Minibinder designs against a nitroreductase domain-containing protein from Secundilactobacillus

Target, the nitroreductase domain-containing protein: MSSTSEPSFQKILTGRHAIHDFDPTVKIDRQELTQMITEATLAPSALNVQPWRIVVIDSPAMKAKIKPLMPNDVHQNETASALIVFFADLQAADNAQFIFDQTKAAGLLPAGVDERYVTMIQTIYQQMSAADLRNSFTLDTALPAMQFMLVARAHGFETGPMTGFDHEKIGSVLGMAPERYVPIIMLAVGKAASAPTESVRLPVTKILSFR
Starting binder, the first baseline: MITREEAEEILDETIEELKSEASSEVKKHKDIILDFLLDIANDKGYTLEEYEEFVKAFLKWFHNQLHYYR

The structures and the binding outcomes below were all computed, the outcomes being judged from predicted interfaces; nothing was measured.

1. The first design combined Ile40Gln + Phe58Tyr + Gln65Met + Leu66Gln. In the baseline, Ile40 on helix 2 lay against target Asp114 and Arg116. On helix 3, Phe58 met target Val113, Tyr117 and Met120, Gln65 shared a backbone hydrogen bond with target Leu47, and Leu66 rested on that same leucine. The predicted effect of the set on binding was strongly detrimental, and the baseline stayed. The model gave no dependable placement, so no new contacts could be read. Polar glutamines in place of greasy Ile40 and Leu66 may have contributed.

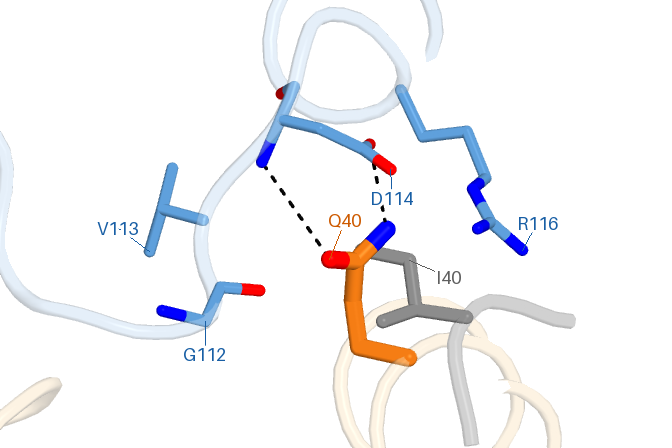
Ile40Gln in close-up, with the old side chain gray, the new one orange, and target residues Gly112, Val113, Asp114 and Arg116 blue. In every panel, a dashed line is a polar contact in that particular model; the discussion ignores those that don't recur across predictions.

2. The next design carried Phe36Glu + Lys44Tyr, both on helix 2. Phe36 had sat among target Val113, Arg116, Tyr117 and Met120; Lys44 had lain on target Gly112, with its positive charge close to that of target Arg116. Assuming the binder acquires this pair, the complex with the target was predicted to be far less stable, and the baseline was kept. Again no reliable pose emerged. A likely reason is that glutamate put a charge where an aromatic ring had met largely nonpolar side chains.

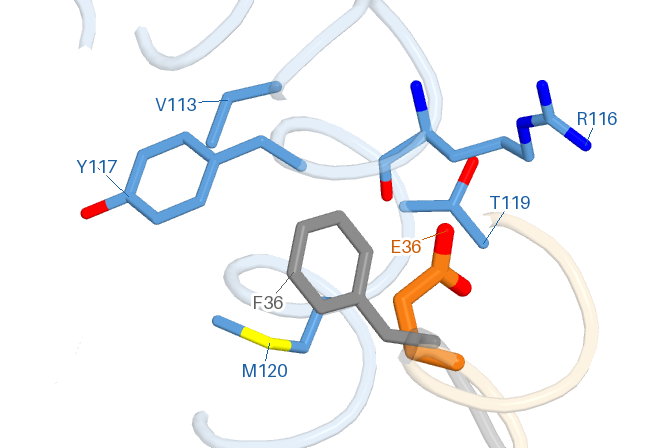
Phe36Glu, laid onto the earlier design's pose, near target residues Val113, Arg116, Tyr117, Thr119 and Met120.

3. This design brought together Ile32Val + Phe36Asp + Phe58Trp + Phe62Tyr. Ile32, on helix 2, had touched target Met120, Thr123, Ile124 and Gln127. Phe62, on helix 3, had touched target Leu47, Tyr117 and Met120, while Phe36 and Phe58 held the places already described. Think of the set as a severe downgrade to predicted binding; the baseline did not change. The binder could not be placed with confidence. Aspartate at 36, like glutamate before it, exchanged an aromatic for a charge, though the other replacements may share the blame.

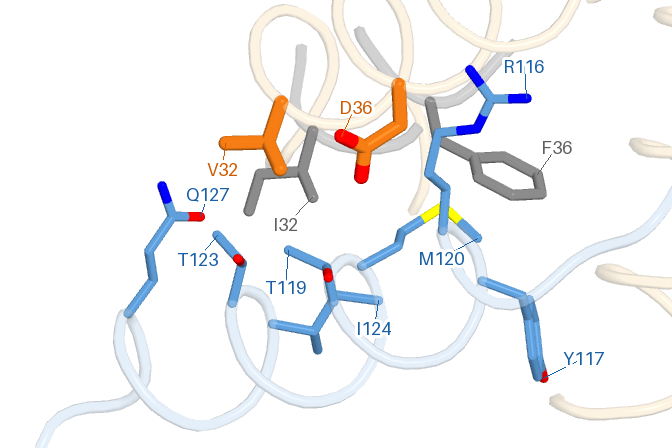
Phe36Asp and Ile32Val beside target residues Arg116, Tyr117, Thr119, Met120, Thr123, Ile124 and Gln127.

4. Here the replacements were Phe54Ser + Gln65Phe + Arg70Val. Phe54 on helix 3 had covered target Gly112, Gln65 had held target Leu47, and Arg70 in the tail had only grazed target Pro44. Predicted affinity for this variant went down, and the baseline stood. Ser54 found no lasting partner, Phe65 kept Leu47 without the backbone hydrogen bond, and Val70 reached target Asn48. The whole binder shifted: Lys44 gained a salt bridge with target Asp114, but Phe36 lost Val113 and Arg116. Serine is probably too small and polar to replace the ring at 54.

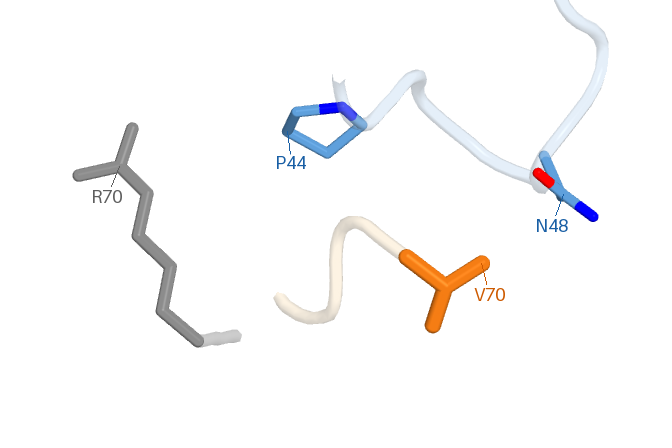
Arg70Val, with the old binder laid onto the new pose, near target residues Pro44 and Asn48.

5. Leu66Ile + Tyr68Gly came next. Leu66 had rested on target Leu47, and Tyr68, in the C-terminal tail, had spread over target Pro44, Ser45, Ala46, Leu139 and Asp140. The predicted effect on binding was favorable, and both replacements entered the baseline. Yet Ile66 made only light contact with Ser45, Ala46 and Leu47, and Gly68 just brushed Pro44. The contacts became fewer, so they do not explain the gain.

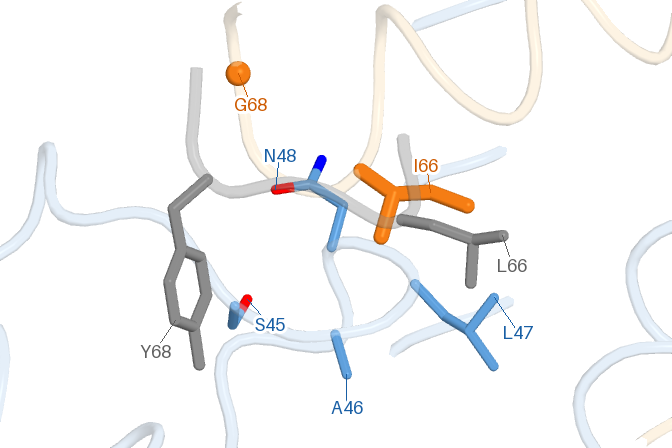
Tyr68Gly and Leu66Ile, with the old binder laid onto the new pose, near target residues Ser45, Ala46, Leu47 and Asn48.

6. This design added Ile2Leu + Asp39Ser + Tyr69Gly. Ile2 and Tyr69, both in loops, had no lasting target contact. Asp39, on helix 2, had paired with target Arg116 through a salt bridge and a backbone hydrogen bond. Assuming the binder acquires these replacements, the complex was predicted to be more stable, and all three joined the baseline. Ser39 kept the backbone bond and made a further hydrogen bond to Arg116, Gly69 skimmed Ser45 and Asn48, and Leu2 remained free. Serine's small polar side chain evidently suits Arg116, but which replacement helped is unknown.

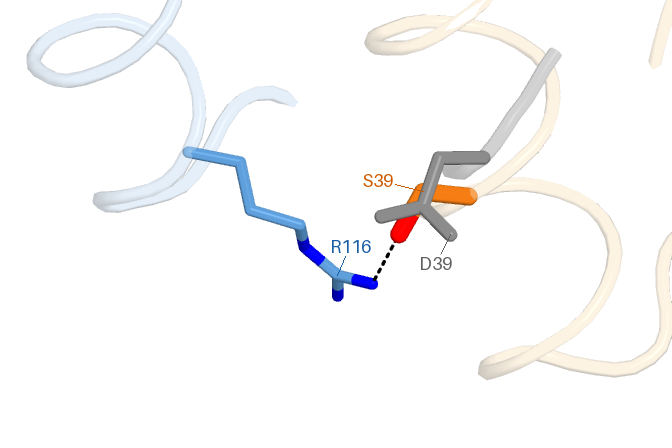
Asp39Ser beside target residue Arg116.

7. The set Ile33Val + Phe58Ile + Gly68Arg followed. Ile33, on helix 2, had touched target Met120, Phe58 had met Tyr117 and Met120, and Gly68 now shared a backbone hydrogen bond with target Ser45. Think of this set as a large downgrade to predicted binding; the baseline was retained. Val33 kept Met120, and Arg68 gained Pro44 and a salt bridge with target Asp140, but Ile58 moved to target Pro110. The lost aromatic contact at 58 may have outweighed the new charge pair.

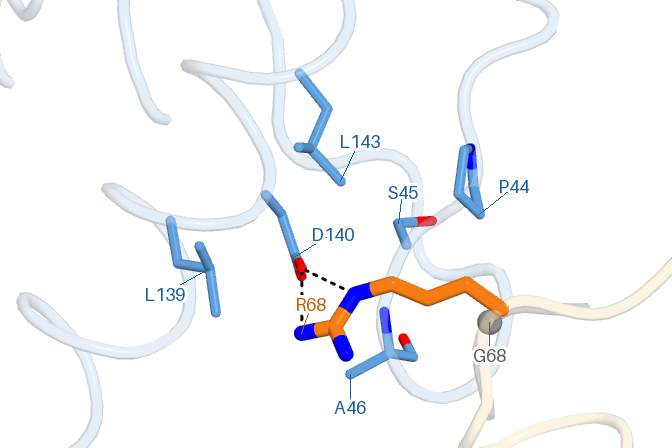
Gly68Arg near target residues Pro44, Ser45, Ala46, Leu139, Asp140 and Leu143.

8. Two helix 3 replacements were paired: Ala57Arg + Phe58Leu. Ala57 had scarcely met target Pro110, while Phe58 had rested on Tyr117 and Met120. Predicted affinity for the variant went down, leaving the baseline as it was. Arg57 gained contact with target Ala111, including a hydrogen bond to its backbone, whereas Leu58 only brushed Val113. As with isoleucine, an aliphatic side chain probably could not replace the ring at 58.

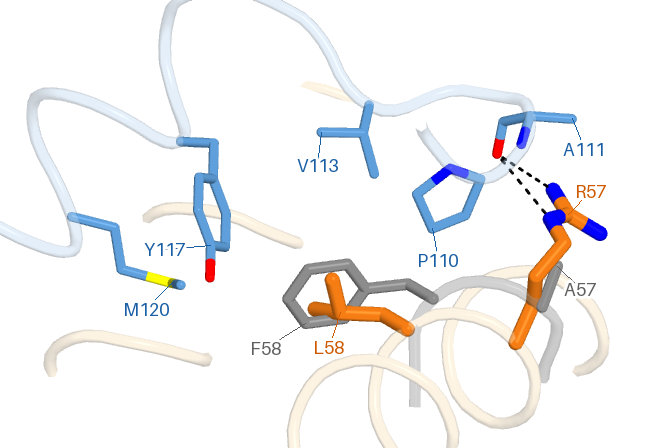
Phe58Leu and Ala57Arg near target residues Pro110, Ala111, Val113, Tyr117 and Met120.

9. This design joined Glu9Lys + Ala22Gly + His29Tyr + Gln65Met. Glu9 on helix 1 and Ala22 on helix 2 stood clear of the target; His29, on helix 2, touched target Ile124, and Gln65 held Leu47. The predicted effect on binding was favorable, and all four replacements were carried into the baseline. Tyr29 kept Ile124. Met65 kept Leu47 and its backbone hydrogen bond and added Asn48, perhaps because its side chain is less polar than glutamine's. The separate contributions are unresolved.

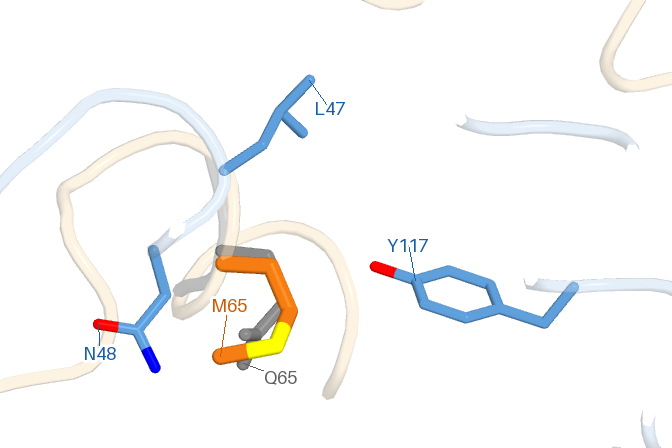
Gln65Met beside target residues Leu47, Asn48 and Tyr117.

10. Tyr51Phe + Glu52Arg + Lys56Arg all fell on helix 3, at positions with no lasting target contact. Assuming the binder acquires them, the complex was predicted to be about as stable as before, and they were not adopted. The new side chains also stayed off the target, which fits the flat result, although Met65 lost its side-chain contact with Leu47.

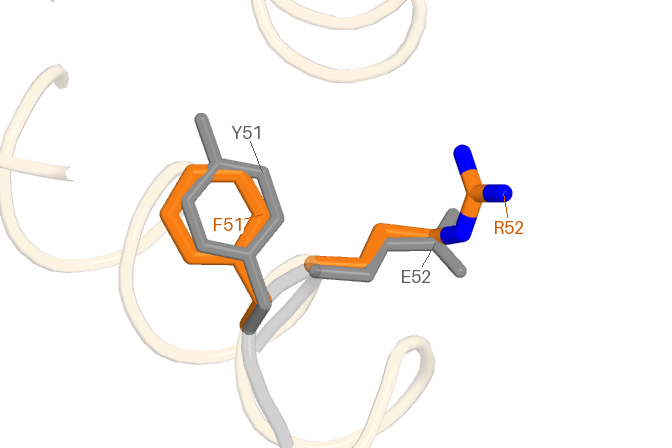
Tyr51Phe and Glu52Arg, with no target residue close enough to be drawn.

11. Phe36Arg + Ile40Asp + Asp43Tyr + Phe54Tyr was built on the baseline from design 9. Phe36 and Ile40 held their earlier places, Asp43 on helix 2 formed a salt bridge with target Arg116, and Phe54 covered Gly112 and Val113. Think of the set as a steep downgrade to predicted binding; the baseline survived. No trustworthy pose was returned. Arg36 would bring positive charge near Arg116 just as Asp43, its partner, was removed, a plausible source of trouble.

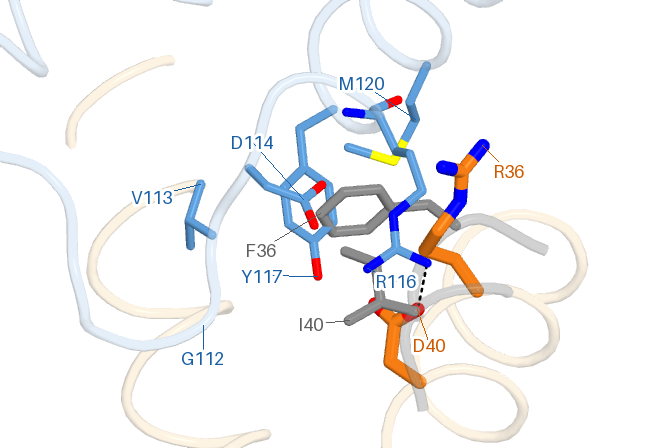
Phe36Arg and Ile40Asp near target residues Gly112, Val113, Asp114, Arg116, Tyr117 and Met120.

12. Phe36Leu + Phe54Leu + Met65Leu kept three contact positions nonpolar. The old side chains met, respectively, the Val113 to Met120 cluster, Gly112 with Val113, and Leu47 with Asn48. Predicted affinity for the variant went down sharply, and the baseline held. Leu36 and Leu54 both lost Val113, and Leu65 lost Asn48 and the backbone hydrogen bond. Hydrophobicity alone was apparently not enough; the aromatic rings may matter.

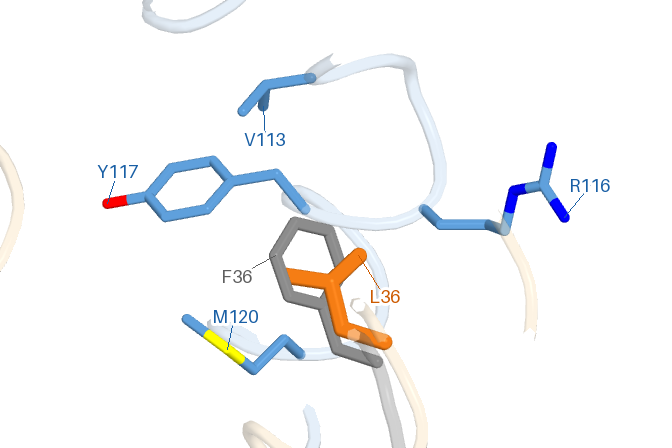
Phe36Leu near target residues Val113, Arg116, Tyr117 and Met120.

13. Ile32Glu + Phe36His + Ile66Val + Gly69Leu was next. Ile32 and Phe36 sat in their helix 2 contacts, Ile66 grazed Ala46 and Leu47, and Gly69 grazed Asn48. The predicted effect on binding was severely detrimental, so the baseline was unchanged. Glu32 kept only Ile124, His36 lost Val113, Val66 rested on Leu47, and Leu69 found nothing steady. A charge at 32, among mostly nonpolar neighbors, is a likely contributor.

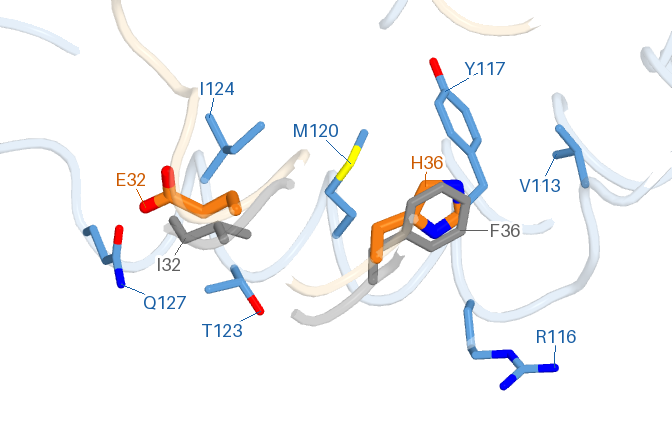
Phe36His and Ile32Glu near target residues Val113, Arg116, Tyr117, Met120, Thr123, Ile124 and Gln127.

14. Ser39Thr + Tyr46Lys + Ile66Val changed one helix 2 residue, one loop residue and one helix 3 residue. Ser39 hydrogen-bonded to Arg116, Tyr46 lightly touched Gly112, and Ile66 grazed Ala46 and Leu47. Assuming the binder acquires this set, the complex was predicted to be less stable; the baseline remained. Thr39 touched Arg116 but lost the hydrogen bonds, Lys46 lost its contact, and Val66 behaved like Ile66. The missing polar contacts at 39 may account for part of the decline.

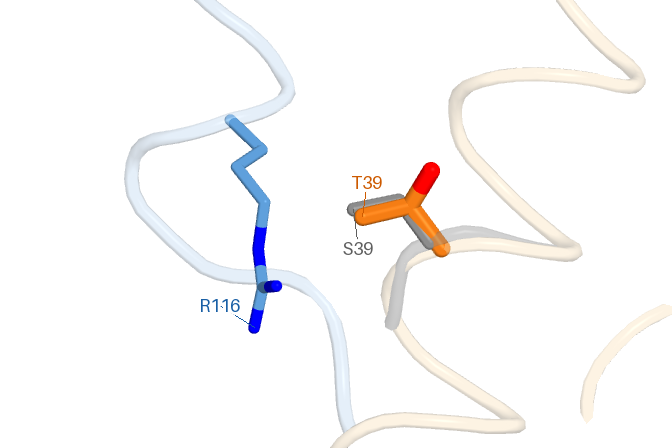
Ser39Thr beside target residue Arg116.

15. Ser39Trp + Trp61Arg + Arg70Phe was then modelled. Trp61, on helix 3, hydrogen-bonded to the backbone of target Leu108 and lay on Leu109, Pro110 and Tyr117; Arg70 grazed Leu42 and Ala43. Think of the set as a major downgrade to predicted binding; the baseline was not replaced. Arg61 kept the Leu108 hydrogen bond but lost Leu109 and Tyr117. Trp39 added Thr119, and Phe70 reached Pro44, Ala46 and Leu143. Losing the large aromatic at 61 probably cost more than the tail gained.

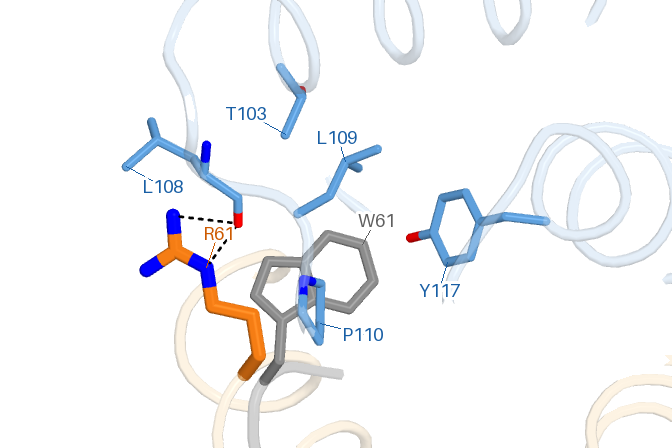
Trp61Arg near target residues Thr103, Leu108, Leu109, Pro110 and Tyr117.

The best design overall was therefore the baseline set in design 9, predicted to bind far better than the starting binder.

Final binder: MLTREEAEKILDETIEELKSEGSSEVKKYKDIILDFLLSIANDKGYTLEEYEEFVKAFLKWFHNMIHGGR

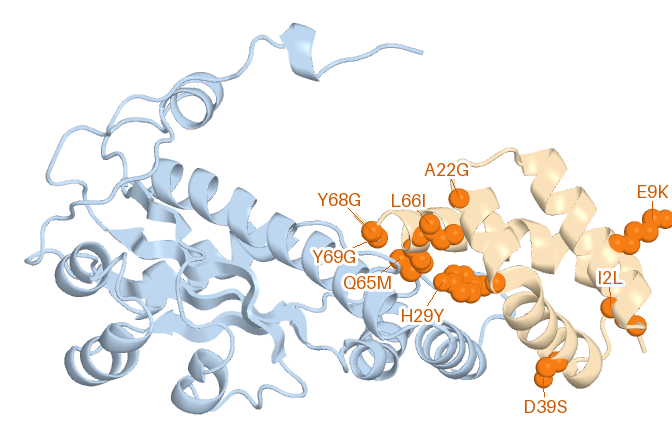
The whole final complex, with the target pale blue, the binder pale orange, and the side chains that differ from the start shown as orange spheres.

What the predictions favor is a nonpolar, largely aromatic face on helices 2 and 3. Phe36 and Phe58 should stay phenylalanine against target Tyr117 and Met120: every set that replaced either one fell, whether the newcomer was charged, polar or aliphatic, though never in isolation. Phe54 over Gly112 and Trp61 over Leu109, Pro110 and Tyr117 look similarly valuable, on fewer trials. Ile32 and Ile40 are best left nonpolar. Target Arg116 wants small polar or acidic partners: Ser39, with its hydrogen bonds, and Asp43, with its salt bridge. Near Leu47 and Asn48, Met65 fits well, and a slim tail with glycine at 68 and 69 accompanied gains that the contacts do not fully explain. Above all, avoid charges at 32 and 36, and do not count on new contacts at the edge to repay losses in the center. Positions 51, 52 and 56, away from the target, offer freedom but little expected benefit.